A tryptophan on a β-strand marks one side of this site on a HicB family type II toxin-antitoxin antitoxin from Actinomycetota; the other side is a helix rich in glutamates. The binder was an antibody Fv. Every structure here was modelled, and each gain, loss or tie is a computational estimate, not a measurement.

Target sequence (possibly a single domain): MNVRILHHHEPPYGWWFDSPDVPGLSGSADTLAVARGEAESVVRWHLTCEAEEAGLPAPDIAAVEFEHFVNDPAAAVPAAA

Starting Fv: VH: EVQLVESGGGLVQPGGSLRLSCAASGFTFRYAQIHWVRQAPGKGLEWVAYIIILIDDTSYADSVKGRFTISADTSKNTAYLQMNSLRAEDTAVYYCARGKSPNTNYLDYWGQGTLVTVSS VL: DIQMTQSPSSLSASVGDRVTITCRASQSVFNFLAWYQQKPGKAPKLLIYSTSKLASGVPSRFSGSRSGTDFTLTISSLQPEDFATYYCQQTRLEPLTFGQGTKVEIK

Folding the sequences together gives this model.
Amino acid sequence: MNVRILHHHEPPYGWWFDSPDVPGLSGSADTLAVARGEAESVVRWHLTCEAEEAGLPAPDIAAVEFEHFVNDPAAAVPAAA
Amino acid sequence: EVQLVESGGGLVQPGGSLRLSCAASGFTFRYAQIHWVRQAPGKGLEWVAYIIILIDDTSYADSVKGRFTISADTSKNTAYLQMNSLRAEDTAVYYCARGKSPNTNYLDYWGQGTLVTVSS
Amino acid sequence: DIQMTQSPSSLSASVGDRVTITCRASQSVFNFLAWYQQKPGKAPKLLIYSTSKLASGVPSRFSGSRSGTDFTLTISSLQPEDFATYYCQQTRLEPLTFGQGTKVEIK
């Protein structure tokens, strides 16, 4: 499973993220470096909760792959894992 | 079916204590957050406290900090709000509500509430 | 603490009207804003989470949007069952404060 993470910069408050692949996913961090790690952790828990709510088997969280993107006009290039 | 059932409300004198219960069913309790939200008669909603059950992380509104304690018992699928040193301004309907994951702070299911009246 | 200011405090509208309720945060809450509906004598019900995402079972006439620290709940065509009080809640920073509510009355 491949999950795209979009990171948004809102100075001076920090970074927040969402995902087009995981509706309802969100989170935030003070720096992009922390946000990347937090986003991966949050996605794994979110997928587990969604599967249980839908009555589906727990996902293989170790097999989840991430692509990180930065949605910032001054730095409009994808963030690398 | 997700259900949250509050109990333990009642009439209590100022300075008294009361423990509210929130019995949960229909979801994996340890993965959720449980929040308490109160509503004074004819007034709006006020967030009171939450617990992120998996990591036993708690937070409180300033108006109740030091007087109220939120806890959870995963063996009983039940969250609690221990209310001490009660004041008249604590009079409200107390709702428990669920955040469906450890990082989900919005409340997708609510109980029907239990009334706490603090009066002489 | 982050203050959430809703406007208007109340409104009256006819069935079929487009209704707009706004909520302003005293500082950035990012996208972490929820809307709830509460009918008299009932518990609140989640309508919108993460600014614009519809909760399960919520009719598509409800929508949410953001401009900076201003958030909007829109009902595109008001129905009789939409008579209720609506609350926003910021879910970024504890305390997870609610707006004061907006009462929607059907003419």

Numbering is sequential along each chain. Binder residues are labelled VH or VL, and unlabelled residues belong to the target. Each variant was made from, and compared with, the reference: the best design up to that point.

## VH N103H and VL F30K

VH Asn103, in CDR-H3, hydrogen-bonded to the Ser26 backbone and touched Val42. VL Phe30, in CDR-L1, lay against target Glu10, Tyr13, Gly14, Trp16 and Ser28. Incorporating both mutations was predicted to reduce affinity sharply. No reliable pose emerged, so there were no new contacts to interpret, and the pair was dropped.

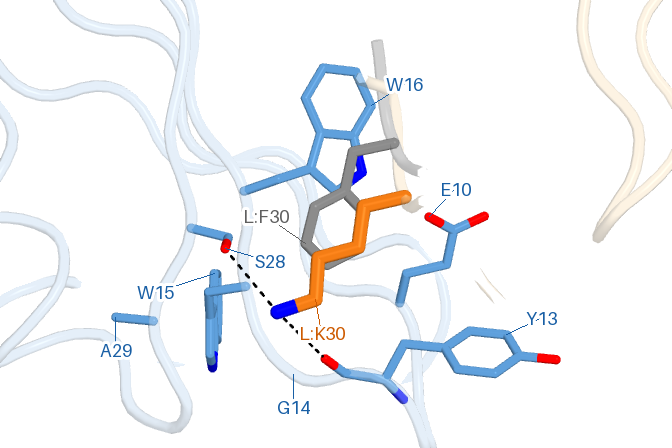
VL F30K beside Glu10, Tyr13 and Trp16, with the old side chain gray, the new one orange and target residues blue. Here and below, any dashes link polar atoms that lie close in one sampled model; the text follows the consensus of the predictions, so the two can differ.

## VH N103A and VL F30L

Alanine replaced the VH asparagine that touched Ser26 and Val42, and leucine replaced the VL ring beside Tyr13 and Trp16. Computationally, this variant bound far less favorably than the reference. The binding mode was again uncertain. At least one of the two original side chains probably helped seat the antibody.

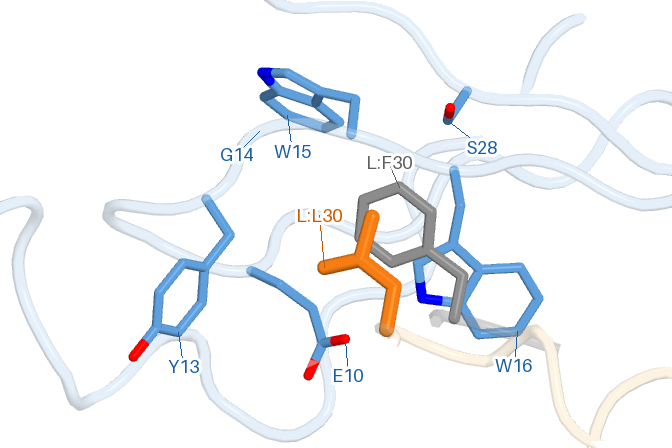
VL F30L with target Glu10, Tyr13, Gly14 and Trp16.

## VH Y31L

VH Tyr31, in CDR-H1, rested on the helix at Trp45, Thr48, Cys49 and Glu52. With Y31L, the models suggested, the binder might well bind more avidly, and this became the reference. Leucine kept only Trp45 and Cys49, and VL Ser28 lost its hydrogen bond to Glu10. A compact aliphatic side chain may fit this hydrophobic patch better than a long, polar-tipped ring.

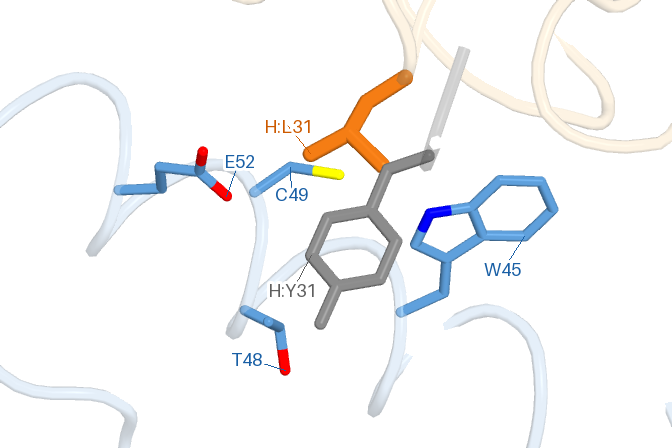
VH Y31L with Trp45, Thr48, Cys49 and Glu52.

## VH T28K and VL F32Y

VH Thr28 touched Glu52 and Glu53, with a backbone hydrogen bond to the latter. VL Phe32 covered target Trp16, Ser26, Gly27 and Ser28. Together, the mutations lowered predicted affinity. Lysine lost Glu52 and formed no salt bridge. Tyrosine hydrogen-bonded to the Phe17 and Gly27 backbones but left target Ser28, while VL Phe30 left Gly14. The new bonds may not have repaid the disturbed packing.

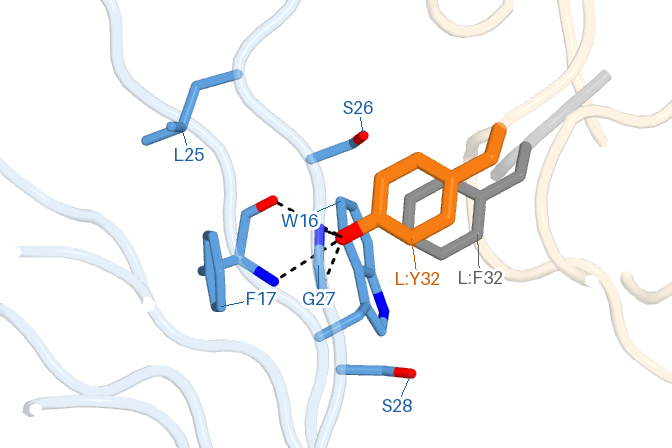
VL F32Y with Trp16, Phe17, Ser26 and Gly27.

## VH T28P and VH S101N

VH Thr28 still sat against Glu52 and Glu53, while VH Ser101 had no stable partner. Against the reference, the advantage in predicted binding went to the variant, and both mutations were carried forward. Proline stayed on both glutamates without the backbone hydrogen bond, and asparagine grazed Gly24, Val42 and His46. VH Arg98 and VH Lys100 gained salt bridges to Glu53, and VL Ser28 regained Glu10. Proline may have stiffened CDR-H1 usefully, though either mutation could have been responsible.

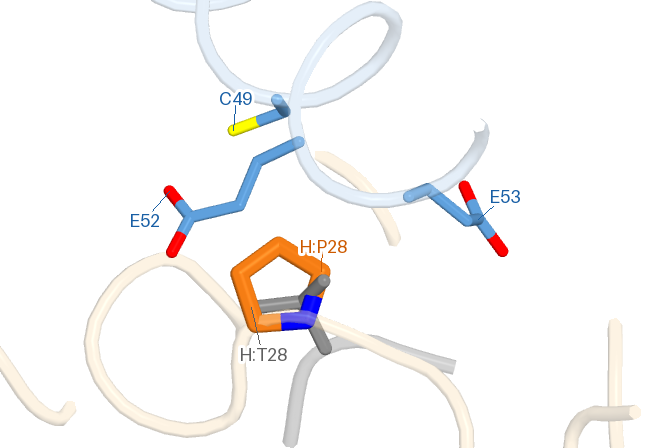
VH T28P with Cys49, Glu52 and Glu53.

## VH N101P and VL F30Y

VH Asn101 only brushed Gly24, Val42 and His46, whereas VL Phe30 lay broadly across the strands. With both mutations present, the binder's hold was expected to loosen. Tyrosine kept the ring's contacts and added a hydrogen bond to the Gly14 backbone. Proline just reached His46, and its neighbours moved: VH Pro102 traded Trp45 for Gly24, Leu25 and His46, VH Lys100 lost Glu53, and VH Asn103 lost Val42. Consecutive prolines may have distorted CDR-H3.

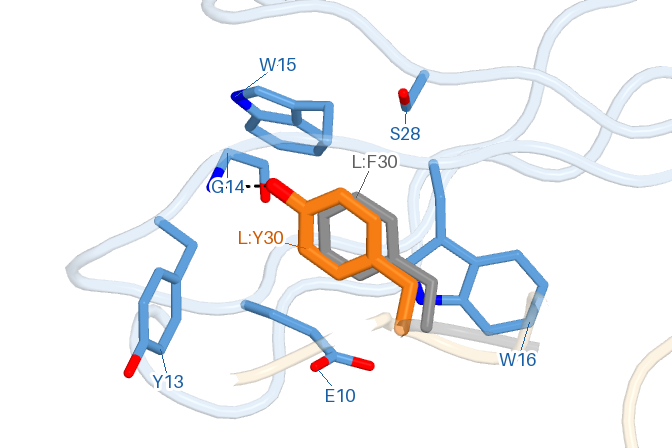
VL F30Y with Glu10, Tyr13, Gly14 and Trp16.

## VL S28N

VL Ser28 hydrogen-bonded to Glu10 and leaned on Tyr13. Incorporating S28N left predicted affinity essentially unaltered, so serine stayed. Asparagine reproduced both interactions, suggesting that either small hydrogen-bond donor could serve.

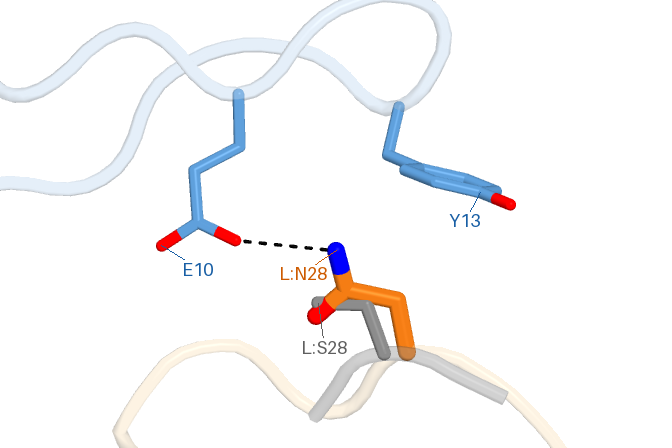
VL S28N with Glu10 and Tyr13.

## VL F32L

VL Phe32 spanned Trp16 and the target strand from Ser26 to Ser28. Computationally, the F32L variant bound comparably to the reference and was not adopted. Leucine reached only Gly27, and VL Ser28 lost its bond to Glu10. Added VH contacts with Val42, Trp45 and Cys49 may have compensated, or the ring contributed less than its footprint implied.

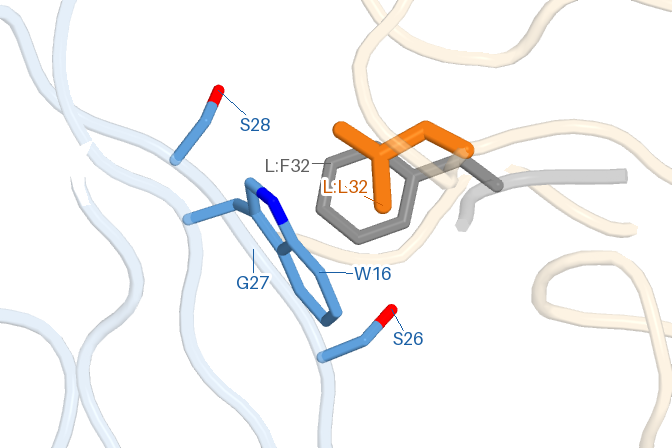
VL F32L with target Trp16, Ser26, Gly27 and Ser28.

## VH F27N and VH T104I

VH Phe27 touched Glu53, and VH Thr104 touched Ser26. With F27N and T104I, the binder was expected to bind much as before, and the reference stood. Asparagine barely reached Glu53, and isoleucine skimmed Gly24, Leu25 and Ser26. Both original contacts were probably peripheral.

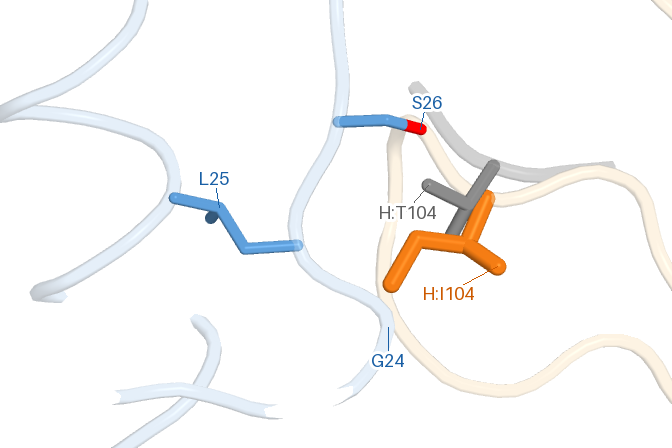
VH T104I with Gly24, Leu25 and Ser26.

## VH R30H and VH T104H

VH Arg30 formed a salt bridge with Glu52, and VH Thr104 lay against Ser26. These mutations kept modelled affinity about the same and were not retained. VH His30 had no lasting contact, VH His104 grazed Ser26, and VL Arg92 gained a hydrogen bond to the Tyr13 backbone. The salt bridge seemed dispensable, perhaps because water competes well for exposed charges.

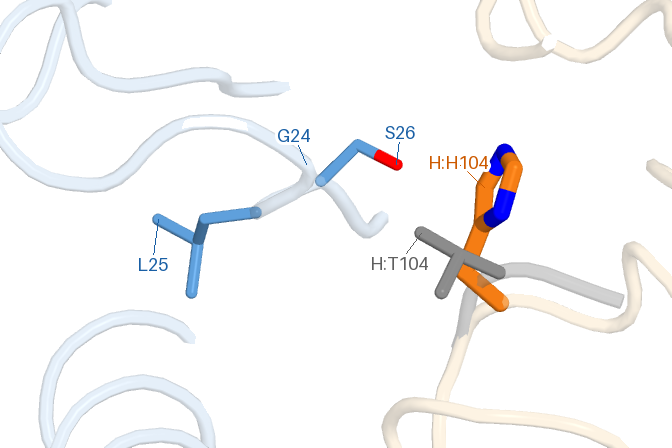
VH T104H with Gly24, Leu25 and Ser26.

## VH L31Y and VH T104K

VH Leu31 touched Cys49 and Glu52 and made a backbone hydrogen bond to Trp45; VH Thr104 contacted Ser26. In predicted binding, the advantage went to the reference. Tyrosine lost the Trp45 bond, and lysine found no steady partner. VH Asn105 gained a hydrogen bond to Ser26, but VH Asn103 left Val42. This fitted the earlier preference for leucine at VH 31, although lysine may have contributed.

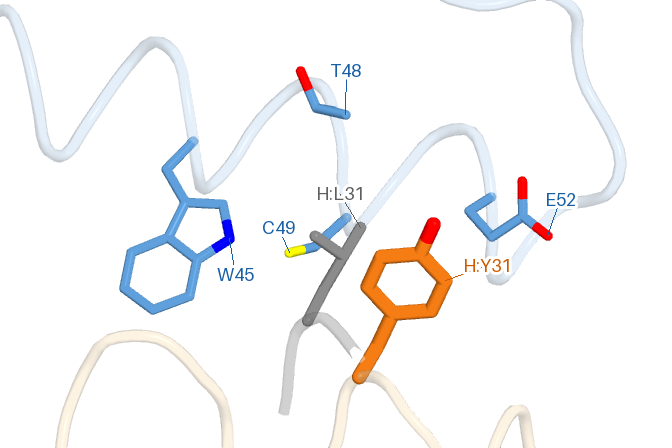
VH L31Y with Trp45, Thr48, Cys49 and Glu52.

## VL S28I and VL S50E

VL Ser28 engaged Glu10 and Tyr13, while VL Ser50, in CDR-L2, scarcely met Ser26. With the two mutations in place, the modelled hold loosened. Isoleucine kept Tyr13 but could not hydrogen-bond to Glu10 through its side chain. The new glutamate sat near Asp18, and repulsion there may have offset a new salt bridge between VL Lys53 and the same aspartate.

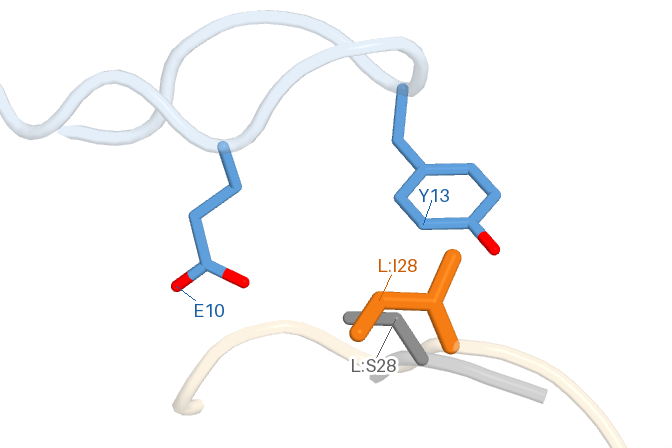
VL S28I with Glu10 and Tyr13.

## VL N31L

VL Asn31 rested against Trp16. Incorporating N31L was predicted to reduce affinity greatly. Leucine still touched Trp16, while VH Thr104 lost Ser26 and VL Ser28 lost its bond to Glu10. Similar losses had been tolerated before, so the contacts did not explain a drop this large. Asparagine may have supported the shape of CDR-L1.

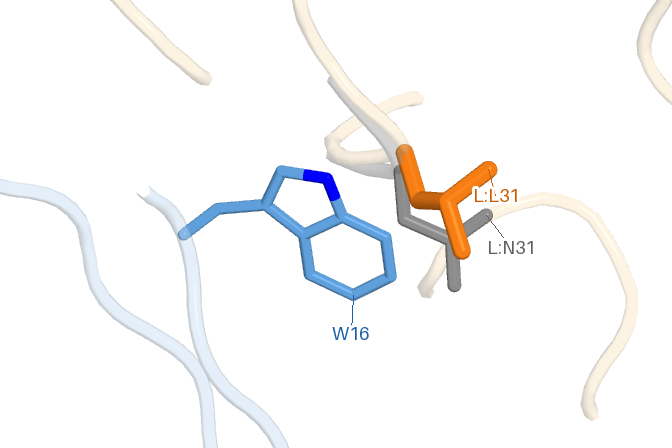
VL N31L with Trp16.

## VH N103Y and VH T104D

VH Asn103 now touched only Val42, and VH Thr104 touched Ser26. Computationally, the variant compared favorably with the reference and replaced it. Tyrosine lay on target Gly27, Ser28 and Val42 and hydrogen-bonded to Glu38, while aspartate hardly met Ser26. VH Asn101 gained hydrogen bonds to the Ser26 backbone and side chain. A ring bridging strand and helix was a plausible source of the gain, but tyrosine was never tested alone.

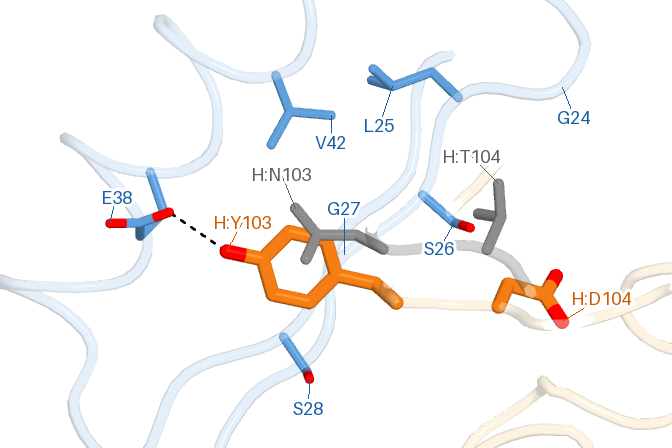
VH N103Y and VH T104D with target Ser26, Gly27, Ser28, Glu38 and Val42.

## VL F30L

VL Phe30 covered target Glu10, Tyr13, Gly14, Trp15, Trp16 and Ser28. With F30L alone, the models indicated less avid binding, so phenylalanine stayed. Leucine kept Glu10, Tyr13 and Trp16 but lost the rest. A flat ring probably suited the shallow surface over Gly14, where the absence of a side chain allows close approach to the backbone.

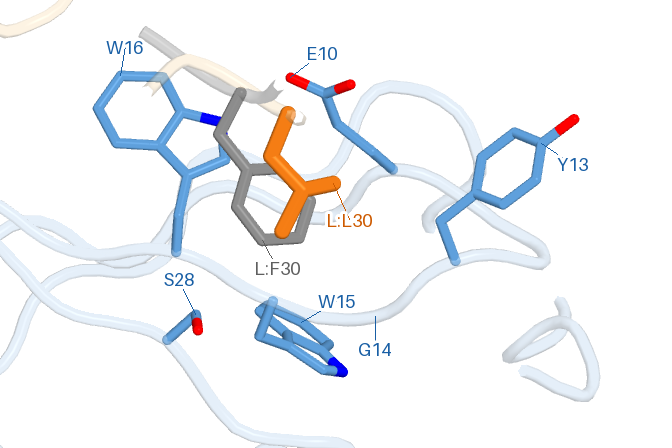
VL F30L with target Tyr13, Gly14, Trp15, Trp16 and Ser28.

## VH P28A and VH D104N

VH Pro28 lay against Glu52 and Glu53, and VH Asp104 grazed Ser26. The pair lowered predicted affinity and was discarded. Asparagine gained a hydrogen bond to Ser26, but alanine lost Glu53. VH Lys100 also lost Glu50, VH Tyr103 left target Ser28, and VL Arg92 lost its bond to Tyr13. A more flexible CDR-H1 could have unsettled the pose, though the two mutations could not be separated.

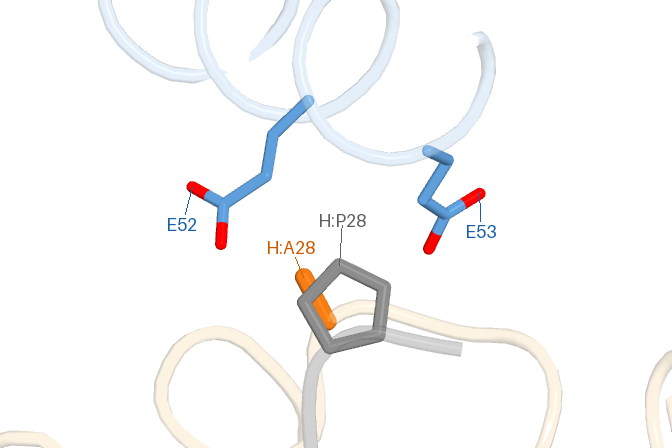
VH P28A with Glu52 and Glu53.

## The resulting design

The best design carried T28P, Y31L, S101N, N103Y and T104D, all in VH. It was predicted to bind far better than the starting Fv, with moderate confidence in the modelled interface.

Final Fv: VH: EVQLVESGGGLVQPGGSLRLSCAASGFPFRLAQIHWVRQAPGKGLEWVAYIIILIDDTSYADSVKGRFTISADTSKNTAYLQMNSLRAEDTAVYYCARGKNPYDNYLDYWGQGTLVTVSS VL: DIQMTQSPSSLSASVGDRVTITCRASQSVFNFLAWYQQKPGKAPKLLIYSTSKLASGVPSRFSGSRSGTDFTLTISSLQPEDFATYYCQQTRLEPLTFGQGTKVEIK

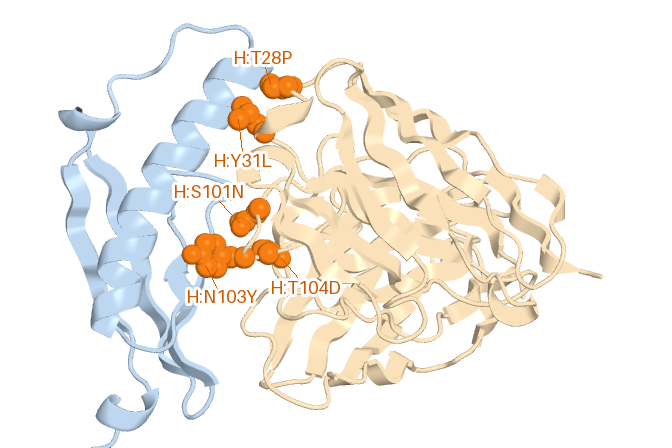
The final complex, with the target pale blue, the binder pale orange and side chains that differ from the start as orange spheres.

## What the target wanted

On the strands, the predictions favored phenylalanine at VL 30 across Tyr13 to Trp16, asparagine at VL 31 against Trp16, and a small polar donor at VL 28 near Glu10, which also paired with VL Arg66. On the helix, they favored leucine at VH 31 against Trp45 and Cys49, with VH Arg98 and VH Lys100 meeting the acidic Glu50 and Glu53. VH Pro28 by the glutamates, VH Asn101 at Ser26 and VH Tyr103 between Gly27, Val42 and Glu38 were also favored, but only as members of pairs. VL 32 accepted leucine, and VH 27, 30 and 104 appeared fairly tolerant.

The clearest changes to avoid were leucine at VL 30 or VL 31. Paired variants also cautioned against proline at VH 101 and an acidic side chain near Asp18. Extra hydrogen bonds did not improve predicted binding when packing or salt bridges were lost elsewhere.